# Fitting a helical minibinder to GcvA

The surface that the binder covered on the transcriptional regulator GcvA, from Alphaproteobacteria, was built from two short helical stretches and the loops that followed them. It was rich in proline, alanine and glycine, and offered both nonpolar patches and exposed backbone.

Target sequence: MRRGRIPLTALRSFESAGRLLSFSRAAEELFVTQAAISRQIRELEVLLGTKLFHRHHRAVSLTEPGARLLDRLSDSFDAIADAVDEATAAPVVTELVVSAEPGFAACFLVPRLSRFRALRPDVEVEVLADPHVIEFRASRVDLAIRYDPEVEEVGWPRVDAEPLMASRVTPVLAPSLLASGPPIRKPADLLRHTLLHDDERAGWTTWLEAAGVRGLPQTRGPVFNDHALVIQMAMRGQGVALGDMPLLAEDIAAGRLVAPFTLAIDTGGYWIVAPDLADLVPAARAFADWLKTEAATAQAA

Starting binder, 79 residues: SEDEELKAKIRELIKELREALKAKYEKKKEEKGETEEEAEEEAEERFKQLMSYVEEHKENGASLENILRFIQNMIRALQ

All structures here were computed, and each verdict rested on a prediction rather than a measured affinity.

One stretch of the target ran from Pro175 to Arg185, and the other from Ile252 to Pro260. The binder lay across them with its second and third helices, while its first helix contributed Lys24. Each variant was compared with its parent, the best design up to that point.

## The faces of helices 2 and 3

Tyr53Phe/Asn73Gly gave a predicted gain. In helix 2, Phe53 lay against the target's Leu178, Val258 and Pro260, just as tyrosine had, while position 73 in helix 3 only grazed the target's Pro175 and Ser176 before and after. The binder's His57 lost its contact with the target's Gly255. Removing a hydroxyl may have suited the nonpolar patch, but neither substitution was tested alone. Both were carried forward.

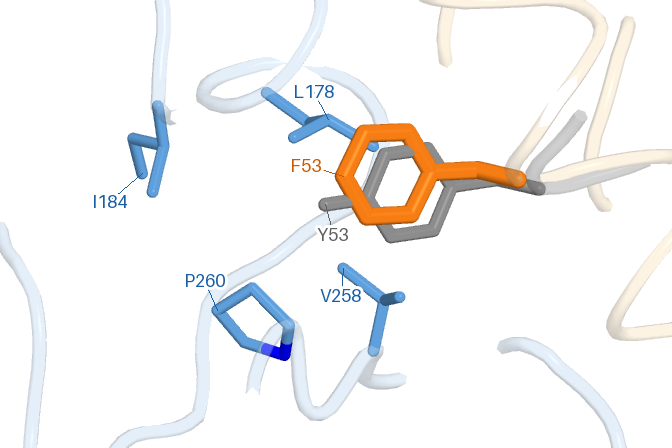
Tyr53Phe, with the old side chain in gray, the new one in orange, and target residues Leu178, Ile184, Val258 and Pro260 in blue. In every panel, a dashed line is a polar contact in that particular model; the discussion ignores those that don't recur across predictions.

Ala62Glu/Met74Gln was a far poorer predicted binder, and could not be placed reliably on the target. In the parent, Ala62 sat in a loop and brushed the target's Ala253, while Met74 in helix 3 rested on the target's Pro175 and Ala179. A polar amide on that nonpolar surface was a plausible cause, although the new charge at position 62 could also have contributed.

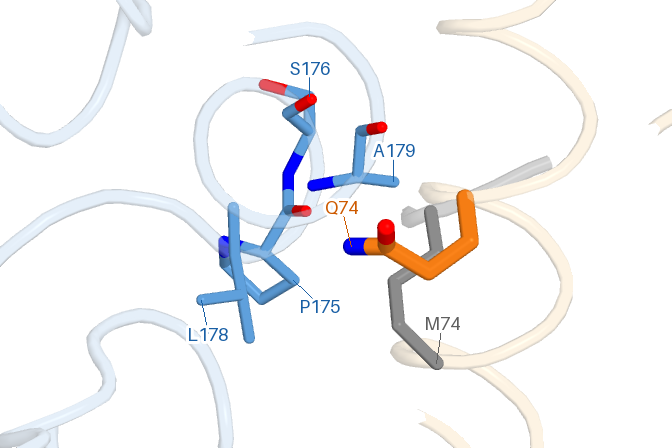
Met74Gln, laid onto the parent's pose, beside target residues Pro175, Ser176, Leu178 and Ala179.

His57Phe produced a predicted gain and became the parent. The histidine in helix 2 had packed only against the target's Ala253, whereas phenylalanine also covered Ala254 and Gly255. Such small residues leave a shallow surface, which a larger, nonpolar ring probably covered more effectively.

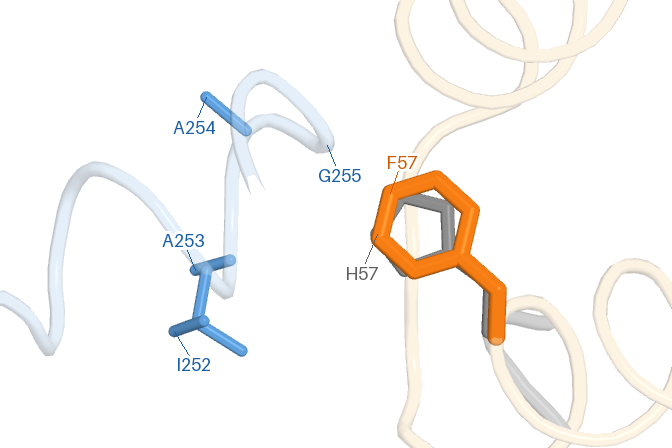
His57Phe beside target residues Ile252, Ala253, Ala254 and Gly255.

With Leu50Pro/Ala77Tyr came a large predicted loss, and no dependable model of the complex. The parent's Leu50 had nestled against the target's Leu178 and Ala179, and its Ala77 against Ser176. Proline lacks the amide hydrogen needed within a helix and may have distorted helix 2, while tyrosine may have crowded the contact made by helix 3. Their effects could not be separated.

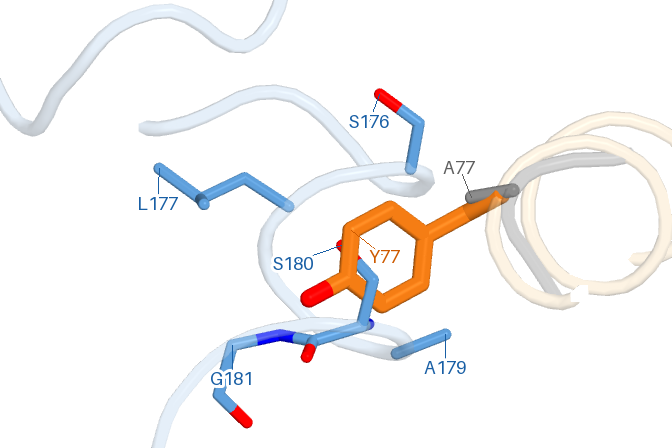
Ala77Tyr, laid onto the parent's pose, near target residues Ser176, Ala179 and Ser180.

## Helix 1

Tyr25Trp made a poorer predicted binder. Neither ring touched the target consistently, so the interface contacts did not explain the loss.

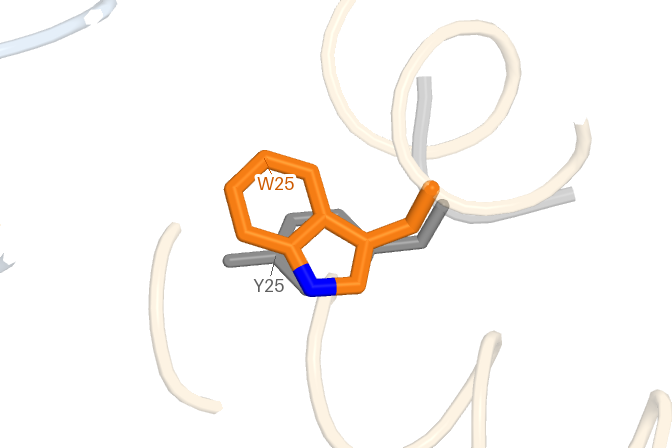
Tyr25Trp, with no target residue close enough to be drawn.

Next door, Lys24Phe left predicted binding about level. Lysine had donated a hydrogen bond to the backbone of the target's Ser180. Phenylalanine instead packed against that residue, as did the binder's Leu78. A polar contact seemed to have been traded for packing of similar value, and the parent was retained.

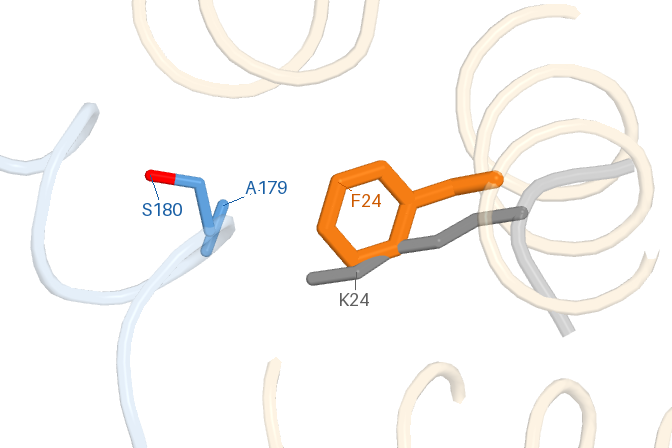
Lys24Phe beside target residues Ala179 and Ser180.

## The early turns of helix 3

Arg69Thr made no appreciable difference to the prediction. Arginine had no persistent target contact in this parent, and threonine merely skimmed the target's Ala254, so little was given up or added.

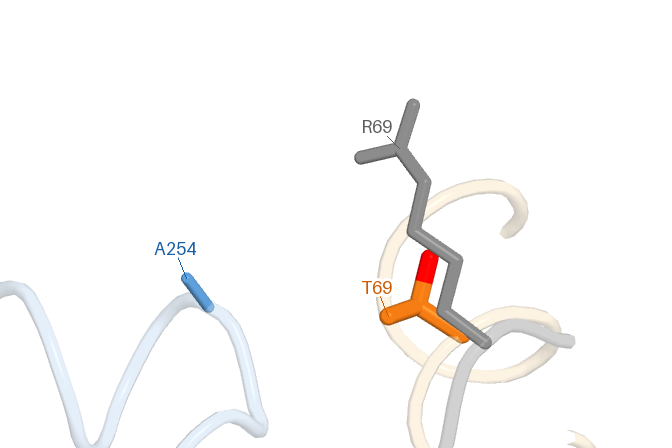
Arg69Thr near the target's Ala254.

Ile67Val was likewise neutral in the prediction. It removed one carbon from a side chain that had no regular contact with the target in either form, and it was not kept.

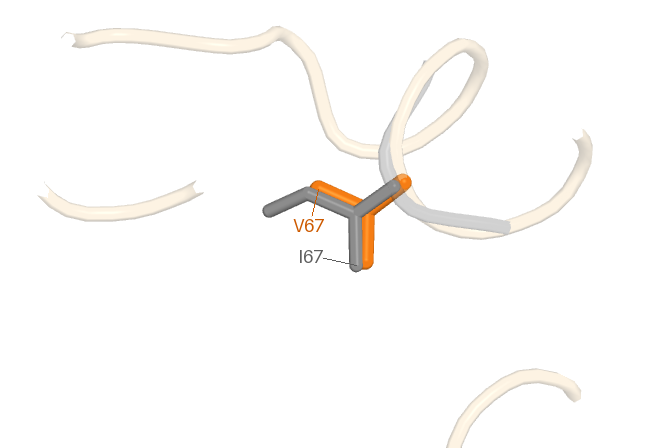
Ile67Val, with no target residue near enough to be shown.

Phe70His caused a large predicted loss, leaving the binder's placement uncertain. Phenylalanine had bridged the two stretches of the target by touching Pro175, Gly255 and Val258. The smaller, polar imidazole may have fitted poorly there, but without a trustworthy pose the cause remained open.

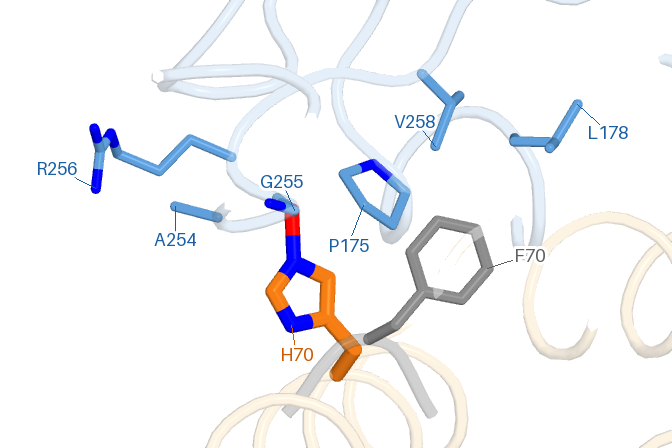
Phe70His among target residues Pro175, Leu178, Gly255 and Val258.

## The edges of the interface

For Glu45Asp/Phe57Ile, predicted binding stayed much the same. In helix 2, Asp45 formed a salt bridge with the target's Arg185, which the parent's glutamate had only just reached. Ile57 kept the contact with the target's Gly255 but gave up those with Ala253 and Ala254. The two effects may have cancelled, or both may have been small, and the parent stood.

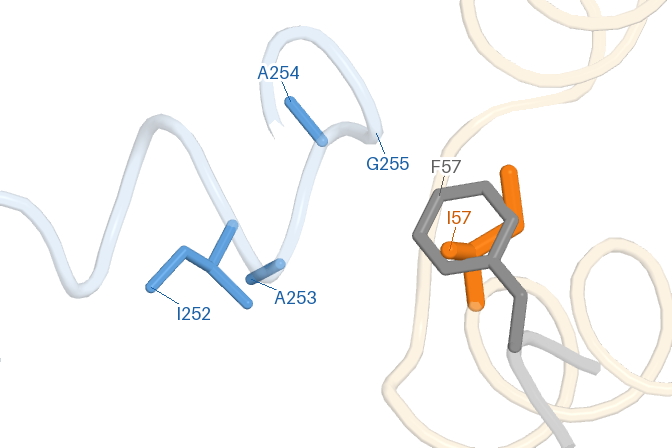
Phe57Ile beside target residues Ile252, Ala253, Ala254 and Gly255.

Asn66Ala/Ala77Gly was a better predicted binder. In helix 3, Ala66 gave up asparagine's hydrogen bond to the backbone of the target's Ala253 but still packed against Ala254. Gly77 lightly touched the target's Ser176 and Ser180, where alanine had rested on Ser176.

Other contacts shifted too. The binder's Arg69 gained a hydrogen bond to the backbone of the target's Ala254, though it also came near the like charge of Arg256. The binder's Phe53 lost contact with the target's Val258, and Phe57 with Ala254. Smaller side chains perhaps let helix 3 settle differently, but neither substitution could be credited alone. Both passed into the new parent.

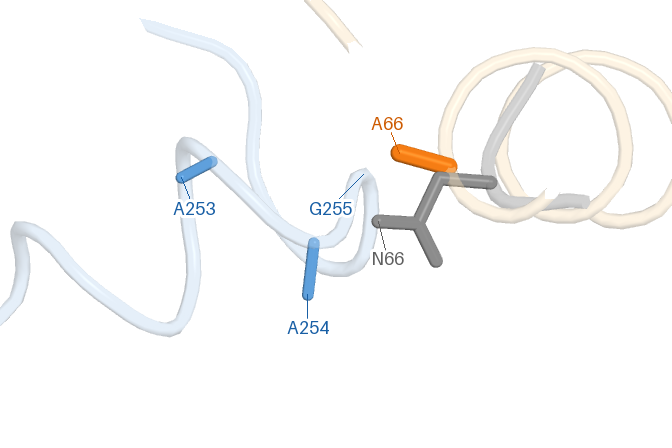
Asn66Ala beside target residues Ala253, Ala254 and Gly255.

## The centre of the interface and the adjoining loop

Phe53Trp/Arg69Thr brought neither a predicted gain nor a loss. Tryptophan lay on the target's Leu178 and Pro260, as phenylalanine had. Threonine grazed the target's Ala254, Gly255 and Arg256, removing arginine's hydrogen bond along with its potential charge repulsion. Elsewhere, the binder's Gly73 gained a backbone-to-backbone hydrogen bond with the target's Ser176, while its Gln49 lost one to the backbone of Ile184. These exchanges apparently balanced, and the pair was set aside.

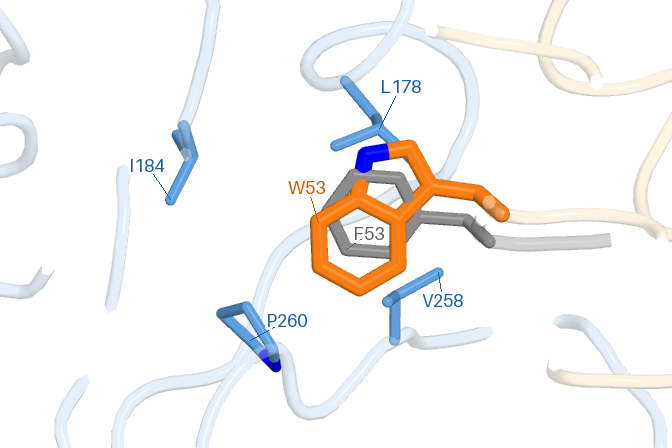
Phe53Trp beside target residues Leu178, Ile184, Val258 and Pro260.

The prediction scarcely moved for Phe70Tyr. The ring still touched the target's Pro175, Gly255 and Val258, suggesting that the added hydroxyl was accommodated without benefit.

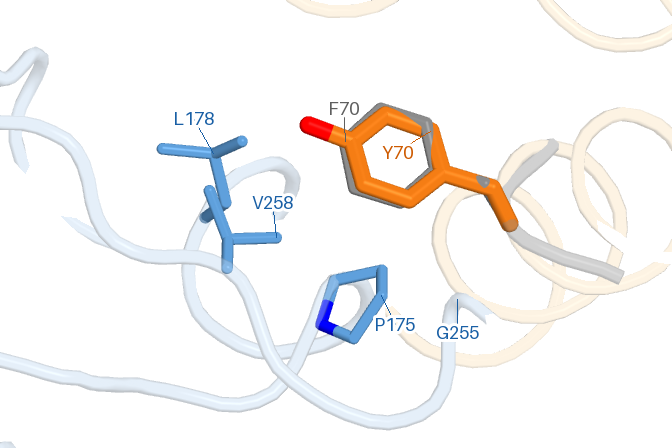
Phe70Tyr among target residues Pro175, Leu178, Gly255 and Val258.

Arg46Gln/Gln49Asn was a comparable predicted binder to its parent. In helix 2, Gln46 preserved arginine's hydrogen bonds to the backbone of the target's Leu178 and Ala179, and its packing on Pro183, but lost the bond to Gly181. Asn49 still bonded to the backbone of the target's Ile184, though it no longer leaned on Arg185. The binder's Lys24 and Leu78 gained packing against the target's Ser180. Shorter donors thus appeared able to serve this exposed backbone, but were not adopted.

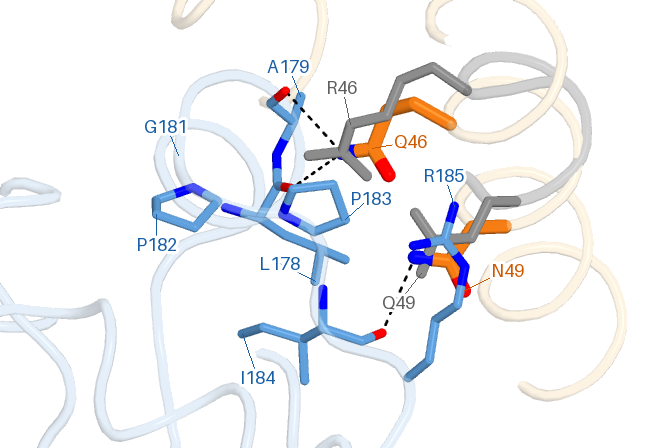
Arg46Gln/Gln49Asn along the target stretch from Leu178 to Arg185.

Phe70Gln also left predicted binding essentially unchanged, and was not retained. Glutamine kept the contacts with the target's Pro175 and Val258 while losing Gly255. The position therefore did not strictly need a ring, and polarity alone could not account for the histidine result. Glutamine's flexibility may have helped, although histidine had been tested in an earlier parent.

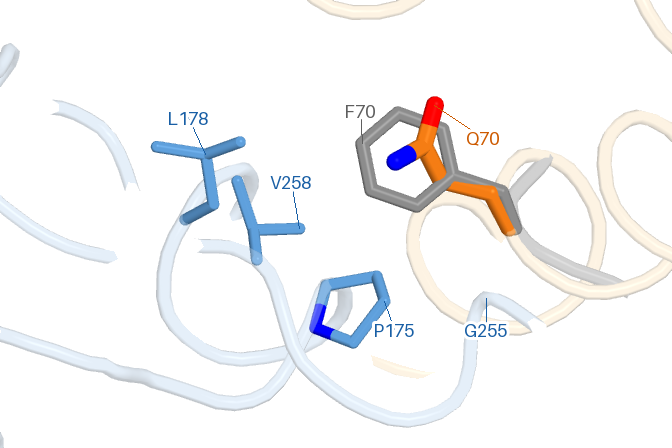
Phe70Gln among target residues Pro175, Leu178, Gly255 and Val258.

## The complete interface

The best design carried Tyr53Phe/His57Phe/Asn66Ala/Asn73Gly/Ala77Gly. It was a far better predicted binder than the starting design, and its interface was modelled with confidence.

Final binder: SEDEELKAKIRELIKELREALKAKYEKKKEEKGETEEEAEEEAEERFKQLMSFVEEFKENGASLEAILRFIQGMIRGLQ

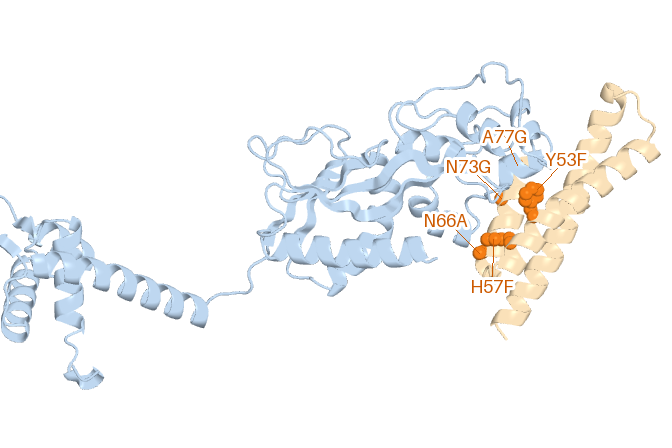
The final complex, with the target in pale blue, the binder in pale orange, and side chains that differ from the start as orange spheres.

For this target, the predictions favored a largely nonpolar face. The binder's Leu50, Phe53, Phe70, Met74 and Leu78 covered the patch formed by the target's Pro175, Leu178, Ala179, Val258 and Pro260. Phenylalanine in place of histidine at binder position 57, over the target's Ala253 and Gly255, was the only gain traced to a single substitution. Small residues at binder positions 66, 73 and 77 were also favored, though each arrived as part of a pair.

Beside this face, hydrogen-bond donors at binder positions 46 and 49 engaged the target's backbone between Leu178 and Ile184, and shorter amides served about as well. Positions 24 and 69 were tolerant, and position 70 accepted phenylalanine, tyrosine or glutamine.

The predictions argued against histidine at binder position 70 and tryptophan at 25. They also disfavored Ala62Glu/Met74Gln and Leu50Pro/Ala77Tyr, pairs that suggested caution with polar groups on the nonpolar patch, proline within a contacting helix, and bulk where helix 3 passed close to the target.